The target is a Peptidase A2 domain-containing protein from Paenibacillaceae, and the sequence used here may be just one domain of it.

Target sequence: MRIQIQNGLPIVSMTLKQDQKSIHLTNVLFDTGCAATVFDTDLLSRIGIQIDFMNGKAKRMYGIGGTSEICYEQIIPNLKIDTIQFTSFPIQLGSIQEPYGFDGILGIDFMLRAKLKADFESLQIFYSS

The starting design is an 82-residue minibinder: DRPIRSARRLLRQDISNPEFYREAIEMMRRLARSARDRALRREVESQARRLEEAVEKNGDQLDREIIVKVFIRLYRKVRASQ

This is the structural model for those sequences.
């Protein structure tokens, strides 16, 4: 995984797969200051993921300066992100295009789960084994 | 945009949760009927059906802001296709 600096921000690309469908996201913010990973609801709908009113829950996500956005937290048991299969990892679904235009925000929860090592000298991220 | 403003106005109304859910489901069903693309129509219909089922199971515990955000997202998709 490579880091691209865009407008002073670390941007990464990744492939999401569910069942037989995949989408390649190219504008994902790498954000160690974000506690929860968020993906854009419309983008994930392209691989068949919809808001699950029955089993998910609304969760408010807070930003700098006390701003907040409401996201929908749910588990997507068949979701694979690059090489990592999620079985019980909650993912946030929200509309994140409205101030930033990102496809997603990769938070510390994913980084810990994937055991990532980020090298800002080489601008690379490694999935640790 | 008139449907987006109507959805946001509904969110601010001092009405009961059952009344809110009924209005939101009706807005989604009207959006589905206006969709010319069959795949988008089915997507909107599916989301409306899931909301109806959740209302029946969970009573009135569903978050209003999430419901309005789902409608606005679906409306934008339908509008962009037409």
């Amino acid at each position: 995984m490579r880091i691209q600096i865009q407008n002073g921000l670390p941007i990464v690309s990744m492939t999401l797969k569910q069942d037989q469908k995949s989408i390649h996201l190219t504008n994902v913010l790498f954000d160690t200051g974000c506690a929860a990973t968020v993906f854009d609801t419309d983008l994930l709908s392209r691989i068949g993921i919809q808001i699950d009113f029955m089993n998910g829950k609304a969760k408010r996500m807070y930003g700098i300066g006390g701003t907040s956005e409401i996201c929908y937290e749910q588990i997507i048991p068949n979701l694979k992100i690059d090489t990592i299969q999620f079985t019980s990892f909650p993912i946030q679904l929200g509309s994140i295009q409205e101030p930033y235009g990102f496809d997603g925000i990769l938070g510390i929860d994913f980084m810990l789960r994937a055991k990532l090592k980020a090298d800002f000298e080489s601008l690379q991220i490694f999935y640790s084994s | 945009d008139r449907p987006i403003r109507s959805a946001r106005r509904l969110l601010r109304q001092d009405i009961s949760n059952p009344e809110f859910y009924r209005e939101a489901i009706e807005m989604m069903r009207r959006l589905a009927r206006s969709a010319r693309d069959r795949a988008l129509r089915r997507e909107v219909e599916s989301q409306a059906r899931r909301l109806e089922e959740a209302v029946e199971k969970n009573g009135d515990q569903l978050d209003r802001e999430i419901i309005v955000k789902v409608f606005i997202r679906l409306y934008r998709k339908v509008r962009a296709s037409q």

The site on the target spans a loop (Q50, I51, F53, M54), strands (A58, R60, E69, I70, C71, Y72) and a helical patch (T41, D42, S45). The binder meets it with helices 3 and 4 and the loop between them. All structures and binding outcomes here come from computed models rather than measurements.

Each mutant is built on the current lead, initially the starting design, and compared with it. Residues belong to the binder unless marked as the target's.

## Mutant 1

D63 rests against target A58. E65 forms a salt bridge with target R60 and touches target I70, while R73 pairs with target D42 and touches target T41. Does D63→T/E65→N/R73→G make the binder stronger, weaker or no different?

Weaker, by prediction. The mutant cannot be placed reliably on the target. Losing two salt bridges is a plausible cause, though the edits are not separated.

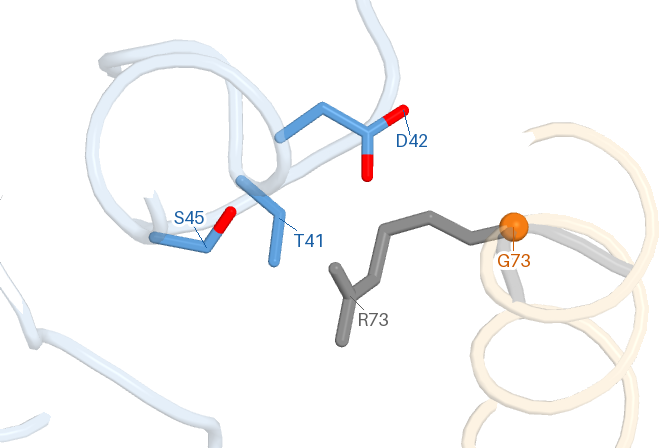
R73→G overlaid on the lead's pose, with the old side chain gray, the new residue orange and target T41, D42 and S45 blue. Throughout, dashed lines are the polar contacts of just the one model drawn; some don't hold up in repeat predictions, and the text doesn't count them.

## Mutant 2

Q61, in the connecting loop, has no lasting contact with the target. How does Q61→G alter the interaction?

The predicted interaction is about the same, and the edit is not kept. Glycine makes no steady contact either, though Q47 now leans on target Q50. This glutamine side chain seems dispensable.

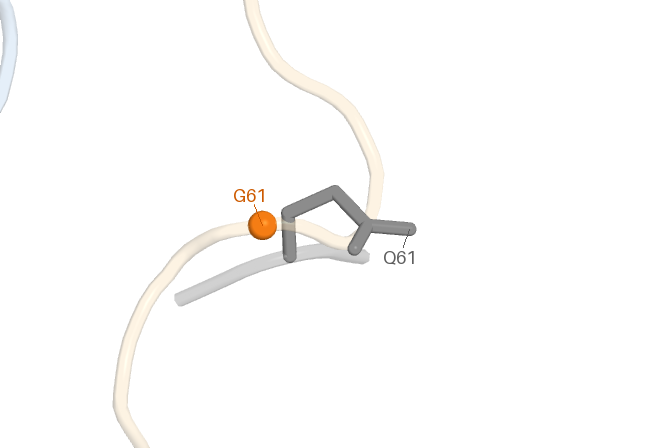
Q61→G, with no target residue near enough to draw.

## Mutant 3

E53 grazes target M54, while E65 and R73 pair with target R60 and D42. Is there any binding benefit from E53→Q/E65→S/R73→E?

None: it is a predicted liability, and no dependable pose emerges. Both charge pairs are removed, and glutamate at 73 may also repel target D42.

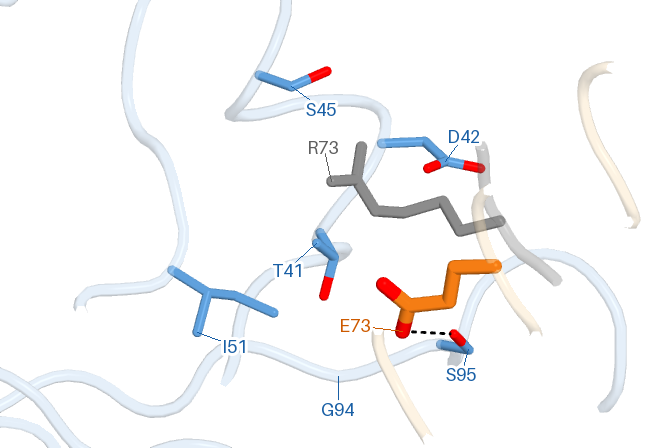
R73→E with target T41, D42, S45 and nearby residues.

## Mutant 4

R50 hydrogen-bonds to target Q50, A54 nestles against target F53 and M54, and R76 forms a salt bridge with target E98. If we swap in R50→K/A54→E/R76→K, does the binder hold on any differently?

Yes, its predicted hold loosens, and its placement is uncertain. Both lysines preserve charge, so suspicion falls on the larger, charged glutamate facing a hydrophobic surface, though it is not tested alone.

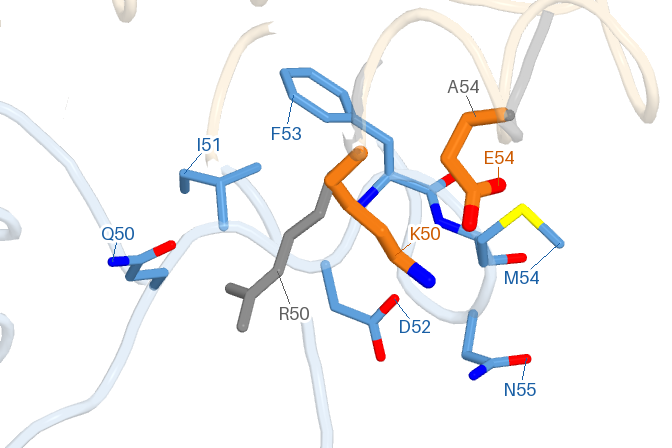
R50→K/A54→E overlaid on the lead's pose, beside target Q50 through N55.

## Mutant 5

I66 lies against target A58, I70, C71 and Y72, and V70 against target I51 and F53. K77 touches target D42 and hydrogen-bonds to target S45. Should we expect I66→V/V70→F/K77→T to improve the binder?

No, expect a decline. Without a trustworthy pose, we can only guess that phenylalanine crowds the target loop or that the shorter side chains miss their partners.

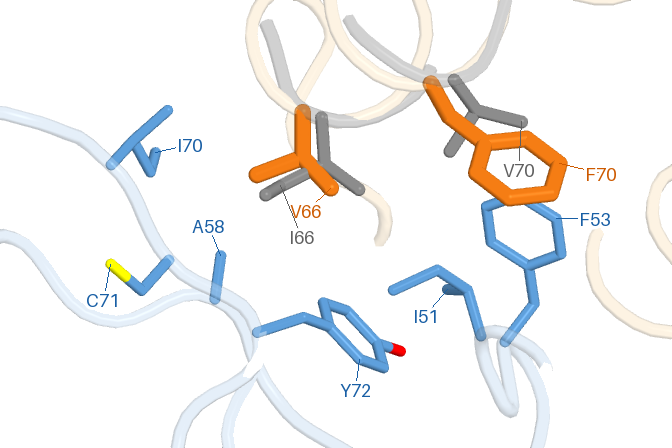
I66→V/V70→F overlaid on the lead's pose, with target I51, F53, A58 and I70 through Y72.

## Mutant 6

On helix 4, E65 engages target R60, while R73 and K77 meet the patch around target D42. Suppose we introduce E65→W/R73→A/K77→R: what happens to binding?

It is predicted to weaken, with no clear bound arrangement. Keeping a positive charge at 77 apparently cannot make up for the salt bridges removed at 65 and 73.

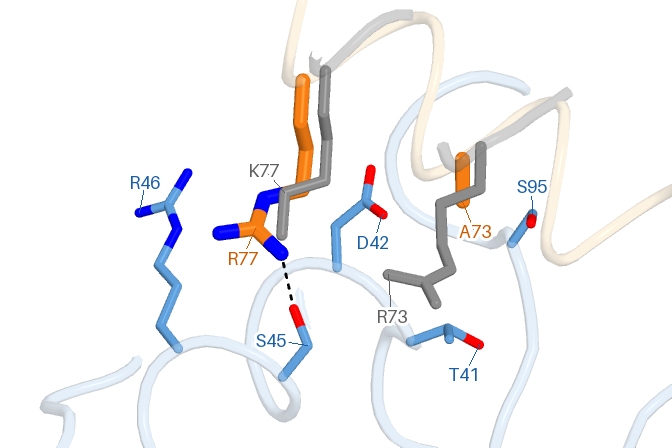
R73→A/K77→R with target T41, D42, S45, R46 and S95.

## Mutant 7

N17 is a loop residue without a steady target partner, and I66 covers target A58, I70, C71 and Y72. Is N17→D/I66→F a stronger binder, a weaker one or unchanged?

Essentially unchanged in the prediction, so it is set aside. F66 keeps those contacts and also reaches target I51 and F53. Q47 gains a hydrogen bond to target Q50 but leaves target F53, and V70 leaves target I51. The gains and losses may cancel.

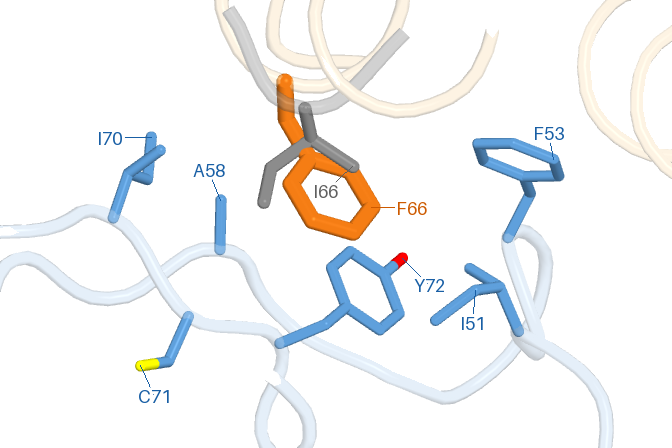
I66→F among target I51, F53, A58, I70, C71 and Y72.

## Mutant 8

L62, in the connecting loop, only brushes target F53. How does L62→F alter the interaction?

The predicted interaction is diminished, and the model settles on no reliable pose. The ring may fit the binder's loop poorly, but so faint a contact explains little.

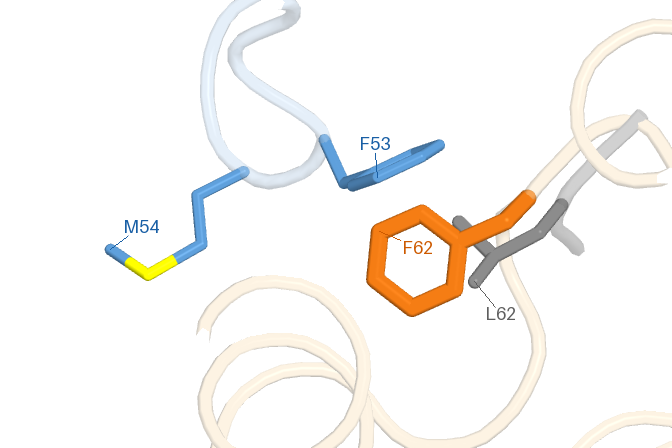
L62→F near target F53 and M54.

## Mutant 9

K69 forms a salt bridge with target E69 and lies along target I70. Does K69→V bring any binding benefit?

Neither benefit nor harm is predicted, and lysine stays. Valine keeps the contact with target I70 but loses the bridge, while Q47 and R50 trade hydrogen-bond partners. The nonpolar contact may matter more here than the charge.

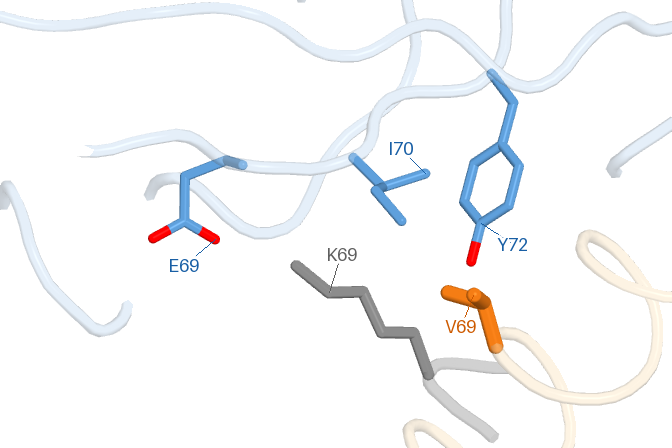
K69→V with target E69, I70 and Y72.

## Mutant 10

R50, on helix 3, hydrogen-bonds to target Q50. If we swap in R50→M, does the binder hold on any differently?

Yes, it is predicted to hold on better, and this becomes the current lead. M50 settles against target D52 and F53, while Q47 shifts from target F53 to target Q50. A flexible, nonpolar side chain probably suits the aromatic surface better than arginine does.

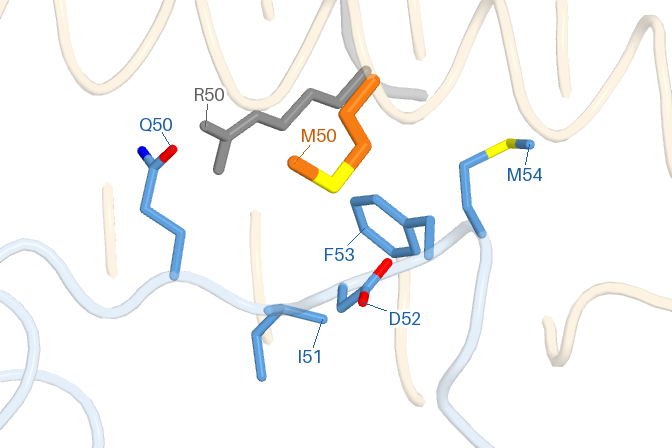
R50→M beside target Q50, I51, D52, F53 and M54.

## Mutant 11

I66 contacts target A58, I70 and Y72. R73 and K77 share target D42 and also reach target T41 and S45, respectively. Should we expect I66→P/R73→Y/K77→R to improve the binder?

No, expect a steep decline. The pose is unresolved, but proline likely distorts helix 4, and tyrosine cannot replace arginine's salt bridge.

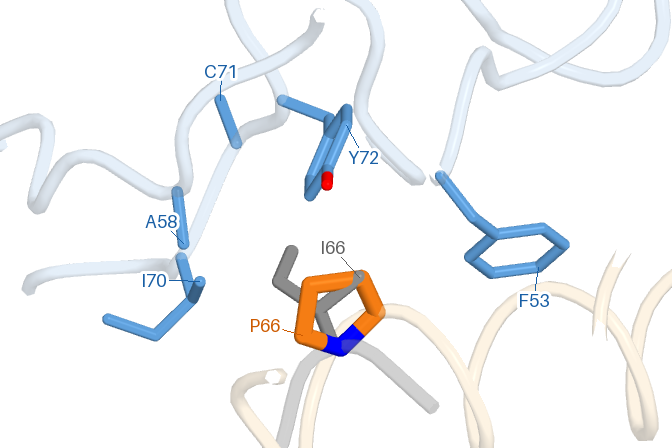
I66→P with target F53, A58, I70, C71 and Y72.

## Mutant 12

R30, on helix 2, and Q61 make no sustained target contact, while D63 touches target A58. Suppose we introduce R30→G/Q61→G/D63→N: what happens to binding?

It is predicted to improve, and all three edits join the current lead. N63 still touches target A58 and neither glycine gains a partner, so the contacts do not explain the gain. Q61→G alone changed little earlier, which points to the other edits or the combination.

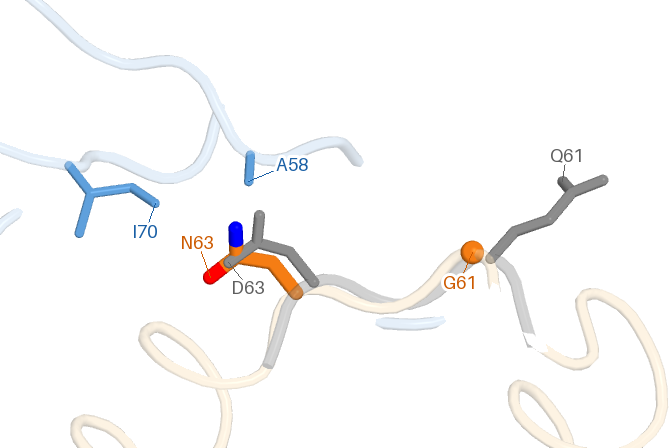
Q61→G/D63→N with target A58 and I70.

## Mutant 13

L62 still just skims target F53. Does L62→D give a stronger binder, a weaker one or no change?

A weaker one, by prediction. Aspartate only grazes target A58, and N63 loses its contact there. Since phenylalanine also fares poorly at 62, leucine may help shape the connecting loop.

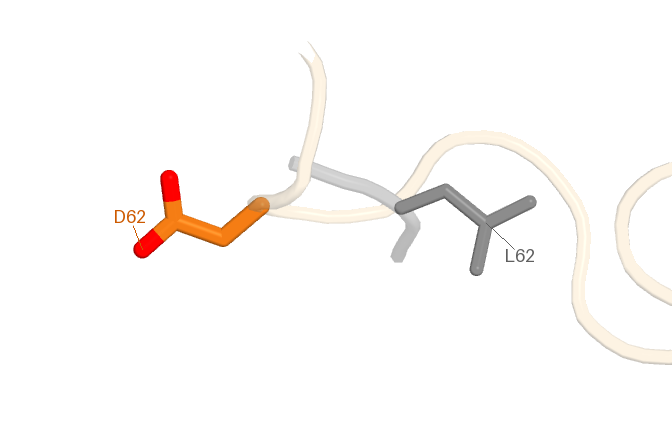
L62→D with the lead overlaid on the mutant's pose and no target residue near enough to draw.

## Mutant 14

K57 rests on target M54, and V70 on target I51 and F53. How does K57→H/V70→T alter the interaction?

The predicted interaction is enhanced, making this the current lead. H57 stays with target M54, and T70 keeps target F53 but gives up target I51. Histidine's ring may suit the methionine, and threonine preserves valine's shape, but the contacts offer no clear explanation and neither edit is isolated.

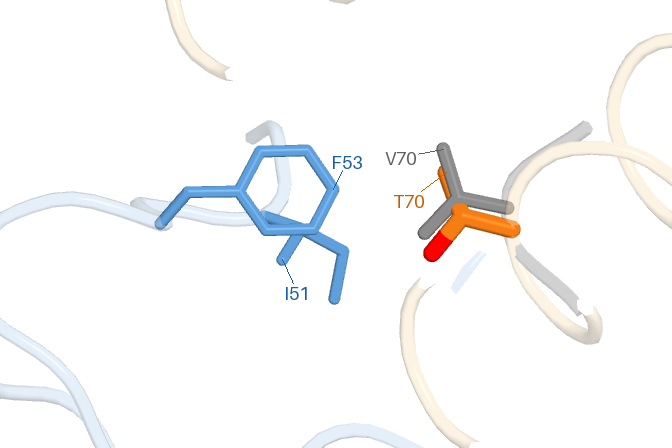
V70→T with target I51 and F53.

## Mutant 15

E43 makes a backbone hydrogen bond with target Q50, and T70 touches target F53. Is there any binding benefit from E43→M/T70→V?

None: the pair is a predicted liability. The backbone bond survives, V70 regains target I51, and M50 picks up target D52, so extra contacts need not help. The result fits a preference for threonine at 70, but E43→M could equally be responsible.

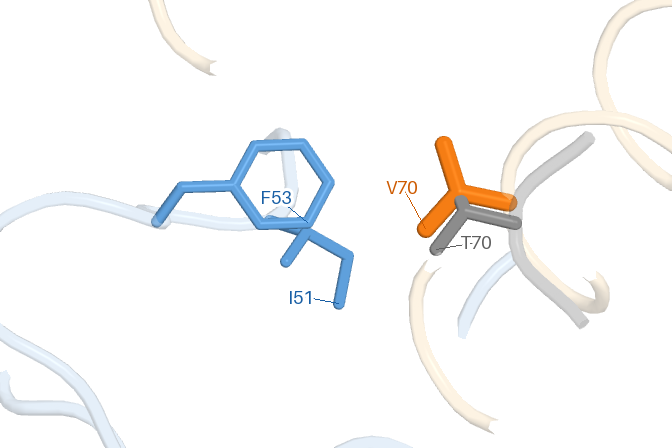
T70→V with target I51 and F53.

## Mutant 16

K77 lies against target D42 and hydrogen-bonds to target S45. If we swap in K77→P, does the binder hold on any differently?

Yes, its predicted hold is far weaker. Proline keeps no steady target contact and probably also disrupts helix 4, since it lacks the backbone NH that helical hydrogen bonds need.

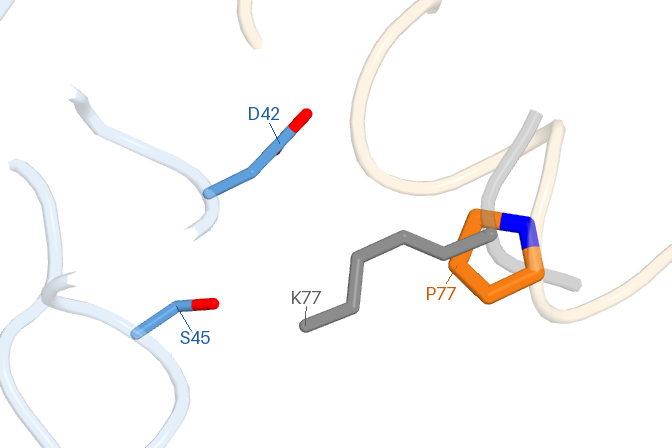
K77→P with target D42 and S45.

## Mutant 17

S46, on helix 3, hydrogen-bonds to target Q50. Should we expect S46→Y to improve the binder?

No, expect a decline. Tyrosine presses against target Q50 without that bond, E43 rearranges its contact with the same residue, and Q47 loses target F53. The bulky ring seems to disturb a polar network that serine fits.

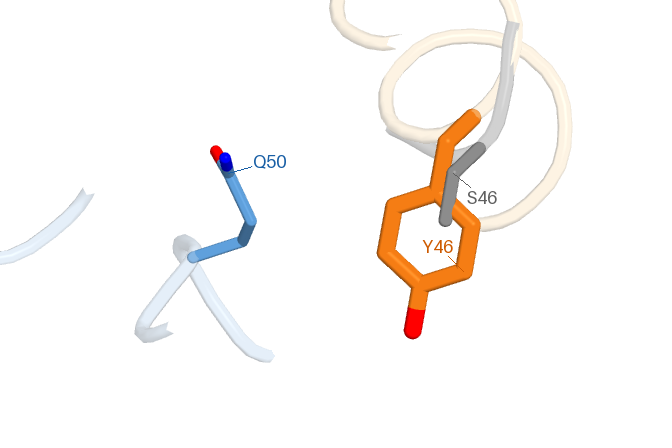
S46→Y with target Q50.

## Mutant 18

L51 sits against target F53, while E65 pairs with target R60 and touches target I70. Suppose we introduce L51→H/E65→G: what happens to binding?

It is predicted to weaken sharply, with no convincing pose. Histidine makes a hydrophobic contact more polar, while glycine removes a salt bridge and may loosen helix 4. Either or both could be responsible.

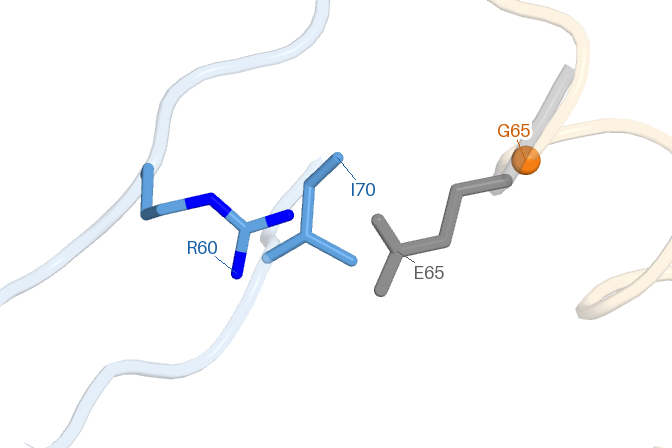
E65→G overlaid on the lead's pose, with target R60 and I70.

## What this target wants

The best design is mutant 14, which carries R30→G/R50→M/K57→H/Q61→G/D63→N/V70→T. It is predicted to bind far better than the start, with a confidently modelled interface.

Final sequence: DRPIRSARRLLRQDISNPEFYREAIEMMRGLARSARDRALRREVESQARMLEEAVEHNGDGLNREIIVKTFIRLYRKVRASQ

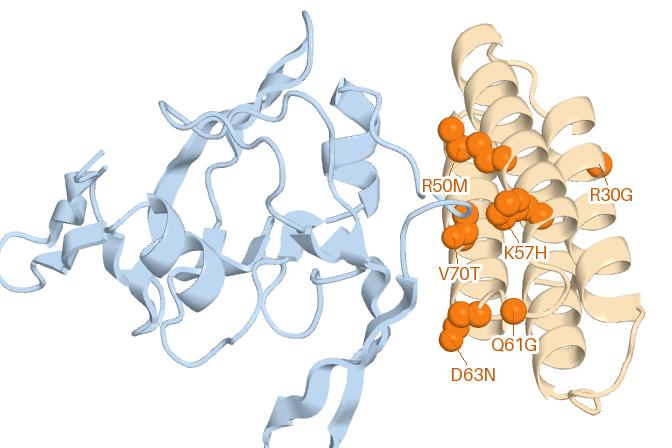
The final complex, with the target pale blue, the binder pale orange and side chains that differ from the start as orange spheres.

The predictions favor a largely nonpolar cradle for target F53, built from L51, A54, I67 and the compact T70. Beside it, H57 meets target M54, and I66 covers the target's strands, where phenylalanine also appears tolerated. Methionine at 50 is the only gain traced to a single edit, although its contacts do not persist in the final model.

Around this core, they favor matched polar partners: E43, a small S46 and Q47 along target Q50 and I51, an acidic E65 opposite target R60, and basic R73 and K77 beside target D42 and S45. Every mutant that alters 65 or 73 fares worse, though always with other edits present. The salt bridge at 69 appears optional.

In the connecting loop, the predictions favor keeping leucine at 62, with N63 against target A58. They argue against proline in helix 4 and a bulky ring at 46 and, less certainly, against a charge at 54, a polar residue at 51 or a large aromatic at 70.